Designing a minibinder for a Bacillota helix-turn-helix protein

The target is a helix-turn-helix conjugative transposon-like domain-containing protein from Bacillota.

Target sequence, possibly a single domain of the protein: MEKEGIGVIAEKSNGFLEMVKKAQQGDKECMDKILDYFNADIEYLSRYIMLPREDAIQTLKIELMSIIHYQL

Starting binder sequence: MLEELFKKAKRLLRKKGAKKALKELRKAYKSILEAIKKNGPSEEEIKFFLFEALAVAAAMRAVKAEEEEEEEEEEEEEEEERKRKRKRKRQ

Computed backbone of the complex, before any changes:
Amino acid sequence: MEKEGIGVIAEKSNGFLEMVKKAQQGDKECMDKILDYFNADIEYLSRYIMLPREDAIQTLKIELMSIIHYQL
Amino acid sequence: MLEELFKKAKRLLRKKGAKKALKELRKAYKSILEAIKKNGPSEEEIKFFLFEALAVAAAMRAVKAEEEEEEEEEEEEEEEERKRKRKRKRQ
């Protein structure tokens, strides 16, 4: 008796979506890859936050992780 | 599009105050998240919506920081006015 584990066929262009789903489930490597994907955007947006650069960047990283973990 | 978001946020802050500006930004934030959940987005859509959500979150933090500075300035102005009254400057 096989478990249902391969009933969904991943499409070639949906690798990012699968990475988001794994991050939602607690996969730290997938979360890190998502953070790396947004790294330049986060640095750009951090300039609008009135905090030291590294604190502003950390704030946005936490926000992205919160969105993925708790708000999606 | 990003510059328009921040310009709109600053305009709302000046005209309507921080409370109303934050209300509008939270509404936009929730709408973006609902779009991600409701539509089963493509890879391109989720990348775009996550970016927009981060941009709105940054705008909300910028508005909150400006509100805190305004409160500090008001406290300083009140203290300065008290000092002027003690000196009894008259004109």
């Amino acid at each position: 008796m096989e478990k249902e584990g391969i009933g969904v066929i991943a499409e070639k262009s949906n690798g990012f979506l699968e990475m988001v789903k794994k991050a939602q489930q607690g996969d730290k490597e997938c979360m890190d890859k998502i953070l790396d994907y947004f790294n330049a955007d986060i640095e750009y947006l951090s300039r609008y936050i009135m905090l030291p650069r590294e604190d502003a960047i950390q704030t946005l990283k936490i926000e992205l992780m919160s969105i993925i973990h708790y708000q999606l | 599009m990003l510059e328009e978001l921040f310009k709109k946020a600053k305009r709302l802050l000046r005209k309507k105050g921080a409370k109303k500006a934050l209300k509008e930004l939270r509404k936009a934030y929730k709408s973006i998240l609902e779009a991600i959940k409701k539509n089963g987005p493509s890879e391109e859509e989720i990348k775009f919506f996550l970016f927009e959500a981060l941009a709105v979150a940054a705008a909300m933090r910028a508005v909150k920081a400006e509100e805190e500075e305004e409160e500090e300035e008001e406290e300083e102005e009140e203290e300065e006015e008290r000092k002027r009254k003690r000196k009894r400057k008259r004109q």

All structures and outcomes described here are computed predictions, and none comes from an experiment.

The first round makes two changes in the binder's third helix, Glu43→Asp and Ala53→Leu. Glu43 rests on the target's Phe16, while Ala53 only grazes its Ile67. In the prediction the pair seems to help, and this design becomes the current lead. Asp43 lies against the target's Gly15 and Phe16 and hydrogen-bonds to the backbone of Phe16 and Leu17, and Leu53 packs against Ile67. The short carboxylate probably caps the exposed amides at the start of a target helix, while leucine buries more nonpolar surface than alanine. Either change could account for the gain.

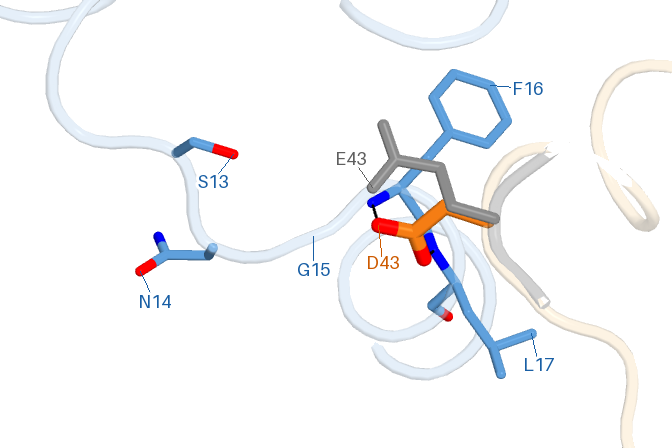
Glu43→Asp beside the target's Gly15, Phe16 and Leu17, with the old side chain in gray, the new in orange and target residues in blue. Each close-up shows one of several predicted models, with close polar atoms joined by dashes; the discussion ignores those that don't recur across predictions.

The next round tries Leu33→Ala in the binder's second helix, where leucine leans on the target's Gln71. The modelled interaction loses strength against the current lead, and the change is dropped. Alanine scarcely reaches Gln71, and the binder's Tyr29 loses its hydrogen bond to that residue. A methyl group is probably too small to cover this part of the target.

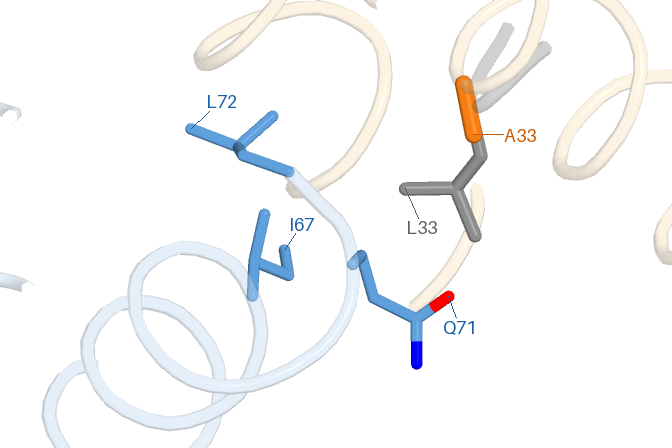
Leu33→Ala with the target's Ile67, Gln71 and Leu72.

Round three makes Ile46→Leu in the third helix, where isoleucine touches the target's Phe16 and Leu17. Following the change, predicted binding is essentially unaltered, so isoleucine stays. Leucine keeps those contacts and reaches the target's Val20, while the binder's Leu50 trades Leu64 for Phe16. This nonpolar patch appears to accept either isomer.

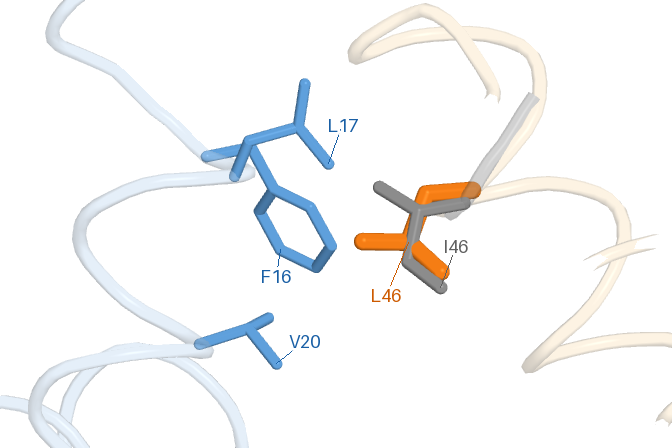
Ile46→Leu with the target's Phe16, Leu17 and Val20.

Round four makes Leu2→Val at the start of the first helix, where leucine lies on the target's Tyr44 and Leu45. The computed consequence for complex formation is a gain, and Val2 joins the current lead. Valine retains both partners and adds the target's Tyr48, although the binder's Phe6 leaves Leu45 and its Tyr29 leaves Gln71. The compact side chain may nestle better between the tyrosines. The Tyr29 hydrogen bond, lost here too, seems dispensable.

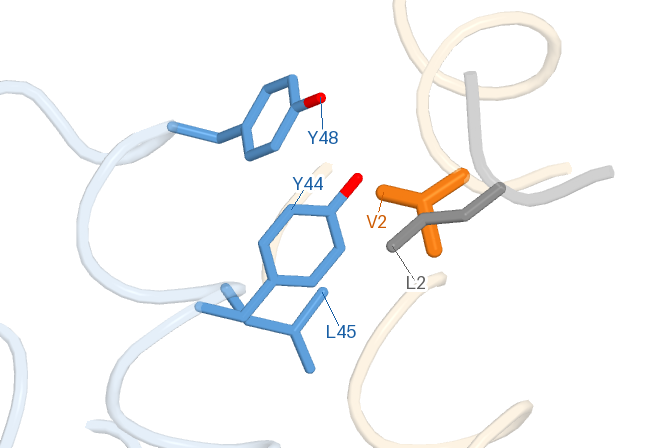
Leu2→Val with the target's Tyr44, Leu45 and Tyr48.

Round five combines Leu33→Val with Phe51→Gly. Leu33 touches the target's Gln71, and Phe51, in the third helix, covers its Asp41 and Leu45. The variant's predicted engagement with the target fades sharply, and neither change is kept. Val33 still meets Gln71, but Gly51 merely brushes Phe38. The binder's Val2 shifts from the tyrosines to Asp41, and its Leu54 loses Leu64. Removing a ring and putting flexible glycine into a helix is the likelier cause, though valine may contribute.

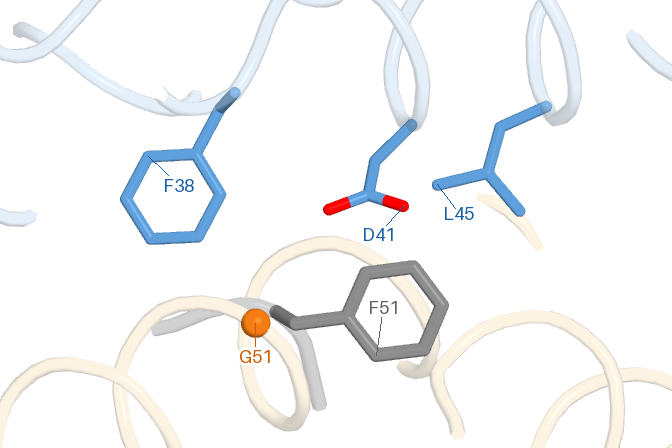
Phe51→Gly with the target's Phe38, Asp41 and Leu45.

Round six pairs Leu33→Val, again beside the target's Gln71, with Asp43→Glu, which replaces the residue bonded to the backbone of the target's Phe16 and Leu17. Here the prediction is that binding is down, and the current lead stands. Val33 keeps its contact, whereas Glu43 touches only Phe16 and makes no backbone hydrogen bonds. The extra methylene probably carries the carboxylate out of capping position. This agrees with round one, but neither round tests position 43 alone.

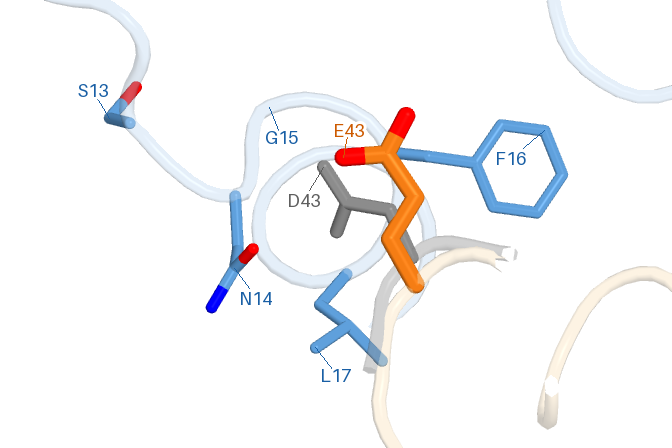
Asp43→Glu with the target's Gly15, Phe16 and Leu17.

Round seven makes Arg61→Val and Lys87→Ile, both in the third helix. Arg61 touches the target's Thr59 and forms a salt bridge with its Glu63, while Lys87 has no lasting contact. The changes seem to help predicted binding, and both enter the current lead. Val61 sits against Ile49 and Thr59, and nearby the binder's Ala58 moves from Ile49 to Leu60, Ala62 meets Ile49 and Ala65 meets Leu51. Closer nonpolar packing around this target loop may be worth more than the salt bridge. Ile87 stays clear of the target, although an indirect effect remains possible.

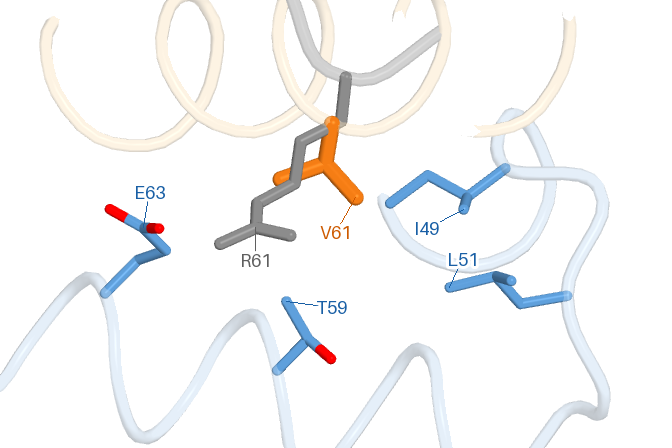
Arg61→Val with the target's Ile49, Leu51, Thr59 and Glu63.

Round eight introduces Lys47→Pro and Leu50→Ile in the third helix. Lys47 lies along the target's Phe16 and Tyr37, and Leu50 rests on its Phe38. The modelled interaction loses a great deal of strength, and the pair is discarded. The binder adopts a different pose, with Pro47 making no stable contact and Ile50 only skimming Leu45, Tyr48, Ile49 and Leu60. Proline lacks the amide hydrogen a helix needs, and isoleucine branches close to the backbone, so either might upset the fit.

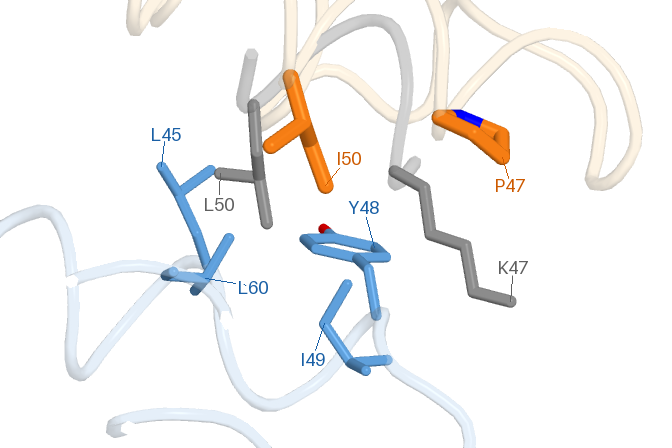
Leu50→Ile and Lys47→Pro with the target's Leu45, Tyr48, Ile49 and Leu60, the old binder overlaid on the new pose.

Round nine tries Glu3→Phe in the first helix and Ala55→Phe in the third. Glu3 is in faint contact with the target's Tyr44 and Tyr48, and Ala55 sits against its Leu45. Following these changes, computed binding is greatly reduced, and both are set aside. Phe3 meets Tyr48 and Phe55 meets Leu45, but the binder's Val2 loses those same partners, and its Leu54 exchanges Leu60 for Phe38. The rings probably crowd a surface that is already filled.

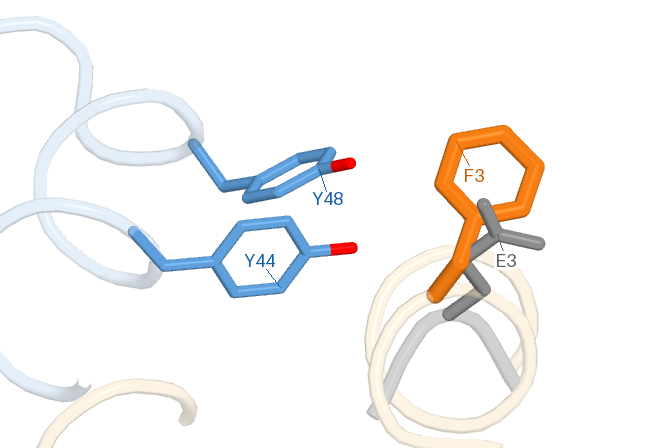
Glu3→Phe with the target's Tyr44 and Tyr48.

Round ten couples Leu12→Ile, at a first-helix position with no regular target contact, with Leu50→Ile, at the position that rests on the target's Phe38. The predicted result is a large loss, leaving the current lead in place. Ile12 remains away from the target, but the pose changes and Ile50 again only skims Leu45, Tyr48, Ile49 and Leu60. Since this happens without proline, the change shared with round eight is the main suspect. Position 50 appears to need leucine's shape as well as its nonpolar character.

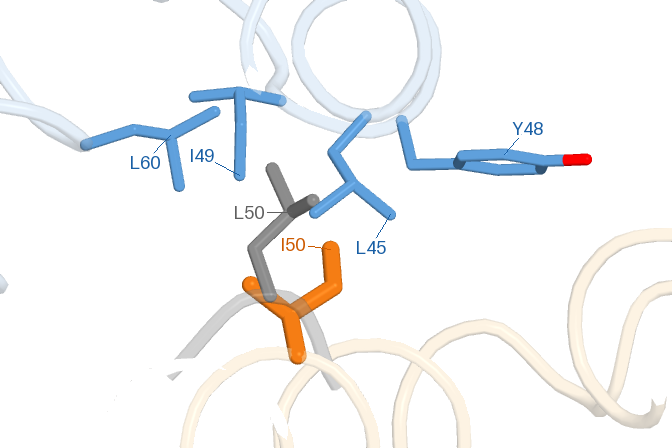
Leu50→Ile with the target's Leu45, Tyr48, Ile49 and Leu60, the old binder overlaid on the new pose.

Round eleven makes Ser42→Thr and Leu53→Phe. Ser42, in the loop before the third helix, has no persistent target contact, and Leu53 packs against the target's Ile67. Engagement with the target is expected to fade steeply, so neither is retained. Thr42 grazes Ser13, and Phe53 touches both Ile67 and Leu72. These contacts do not explain the loss. The ring may be too bulky, or threonine may disturb the turn into the helix.

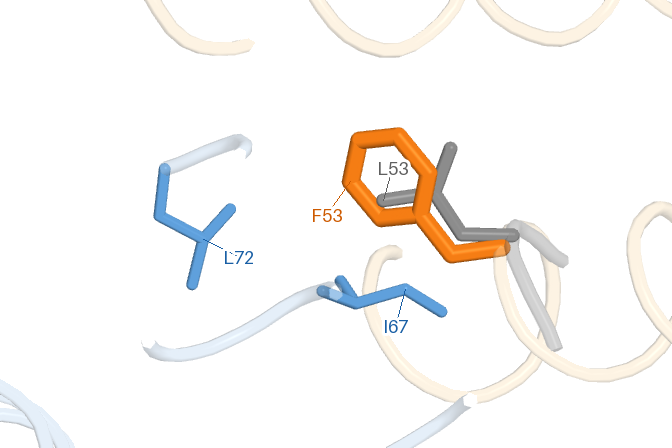
Leu53→Phe with the target's Ile67 and Leu72.

Round twelve tries Phe6→Tyr in the first helix and Ala58→Met in the third. Phe6 touches the target's Leu45 and Tyr48, and Ala58 its Leu45 and Leu60. The computed call is that binding is about flat, and the current lead is unchanged. Tyr6 keeps only Tyr48, while Met58 spreads over Leu45, Tyr48 and Ile49. The binder's Glu3 and Tyr29 gain hydrogen bonds to Tyr48 and Gln71 respectively, but its Ala55 loses Leu45. Gains and losses may simply cancel.

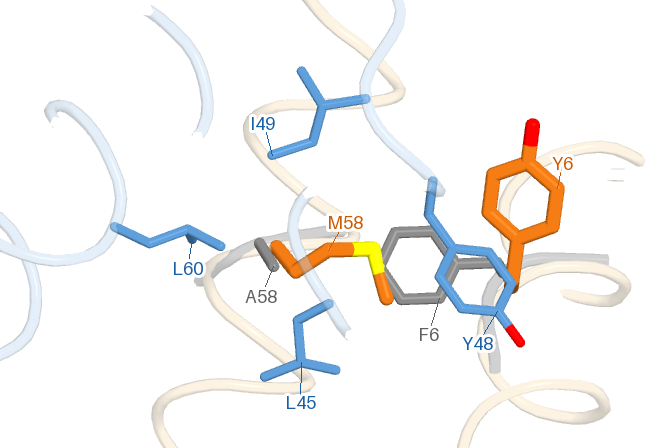
Ala58→Met and Phe6→Tyr with the target's Leu45, Tyr48, Ile49 and Leu60.

Round thirteen combines Ile46→Leu with Ala55→Gly. In the current lead, Ile46 touches the target's Leu17 and Ala55 its Leu45. The pair seems to hurt predicted binding and is not carried forward. Leu46 reaches Phe16, Leu17 and Val20, as before, whereas Gly55 hardly meets Leu45. Because Ile46→Leu alone was neutral, suspicion falls on glycine, which removes a packed methyl group and tends to loosen helices.

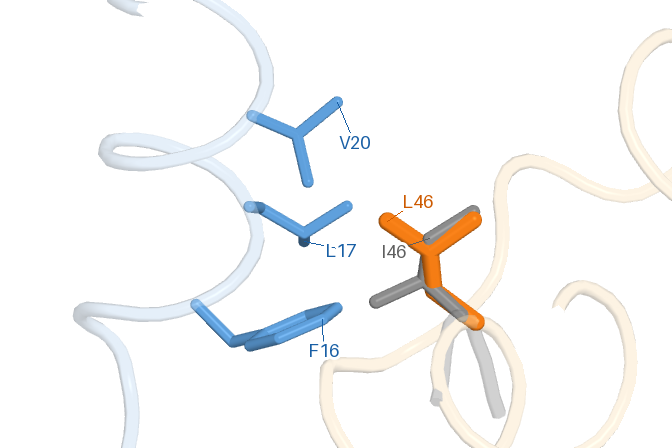
Ile46→Leu with the target's Phe16, Leu17 and Val20.

Round fourteen makes Ala58→Gly and Glu69→Val in the third helix. Ala58 lies against the target's Leu45 and Leu60, and Glu69 has no consistent partner. The modelled interaction keeps roughly the strength of the current lead, which is retained. Gly58 only brushes Ile49 and Leu60, but Val69 finds the target's Met50, and the binder's Lys10 hydrogen-bonds to the backbone of Tyr48. Either the methyl group at 58 matters little or the new contacts make up for it.

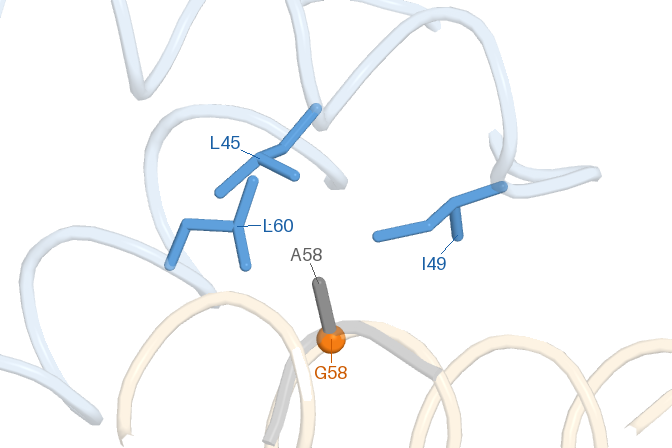
Ala58→Gly with the target's Leu45, Ile49 and Leu60.

Round fifteen pairs Ile46→Leu, beside the target's Leu17, with Leu54→Ile. Leu54, also in the third helix, sits among the target's Ile42, Leu45, Leu60 and Leu64. Following the changes, predicted binding is about the same, and neither is adopted. Leu46 again adds Phe16 and Val20, while Ile54 keeps Leu45 and Leu64 and exchanges its other partners for Phe38. This broad nonpolar hollow seems to have room for either branching pattern.

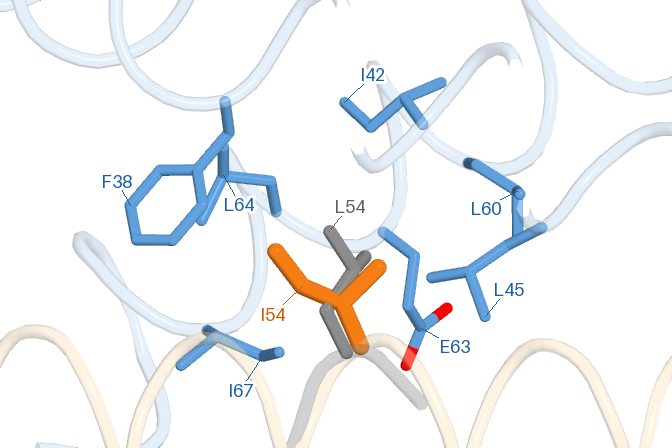
Leu54→Ile with the target's Phe38, Ile42, Leu45, Leu60 and Leu64.

Round sixteen enlarges two neighbors in the third helix through Ala57→Val and Ala58→Leu. Ala57 touches the target's Glu63, and Ala58 its Leu45 and Leu60. The computed consequence is a large loss, and both alanines stay. Val57 still meets Glu63 and Leu58 adds Ile49, but the binder's Leu54 and Ala55 lose Leu45, and its Val61 loses Thr59. The added bulk may prop the helix away from the target. Flexible methionine was tolerated at 58, so the difficulty may lie with leucine's branching, with Val57, or with both.

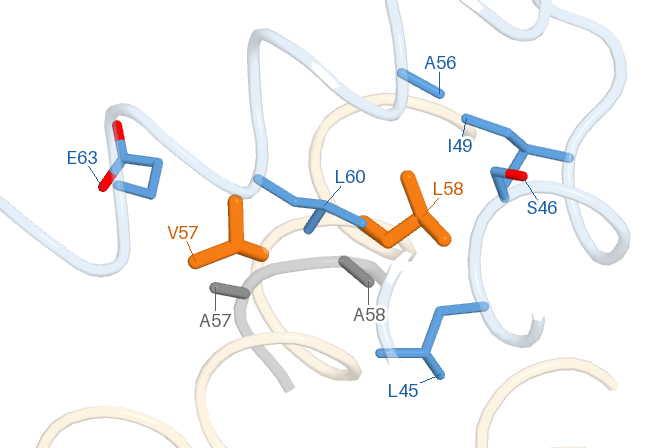
Ala58→Leu and Ala57→Val with the target's Leu45, Ile49, Leu60 and Glu63.

The best design overall is the one from round seven, carrying Leu2→Val, Glu43→Asp, Ala53→Leu, Arg61→Val and Lys87→Ile. It is predicted to bind far better than the starting design, and its interface is modelled with confidence.

Final binder sequence: MVEELFKKAKRLLRKKGAKKALKELRKAYKSILEAIKKNGPSDEEIKFFLFELLAVAAAMVAVKAEEEEEEEEEEEEEEEERKRKRIRKRQ

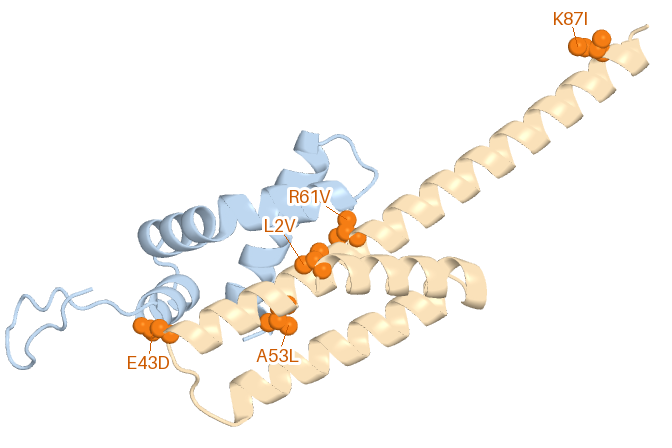
The final complex, with the target in pale blue, the binder in pale orange and the side chains that differ from the start as orange spheres.

For this target, the predictions favor a closely fitted, largely nonpolar face on the binder's third helix. Its core is leucine at 50 against the target's Phe38, phenylalanine at 51 over Asp41, leucine at 53 on Ile67, and leucine or isoleucine at 54 beside Leu45 and Leu64. Toward the start of that helix, they favor aspartate at 43 for the backbone of Phe16 and Leu17, with isoleucine or leucine at 46. Farther along, they favor alanines at 55 and 57, alanine at the more forgiving 58, and valine at 61 against Ile49 and Thr59. On the flanks, valine at 2 suits the target's Tyr44 and Tyr48, and leucine at 33 covers Gln71.

The predictions disfavor alanine at 33 and, on evidence from paired changes, isoleucine at 50, proline at 47, glycine at 51 or 55, glutamate at 43, added rings at 3, 53 or 55, and branched side chains at 57 and 58 together. Throughout, they favor a side chain that fits without displacing its neighbors over one that merely touches more of the target.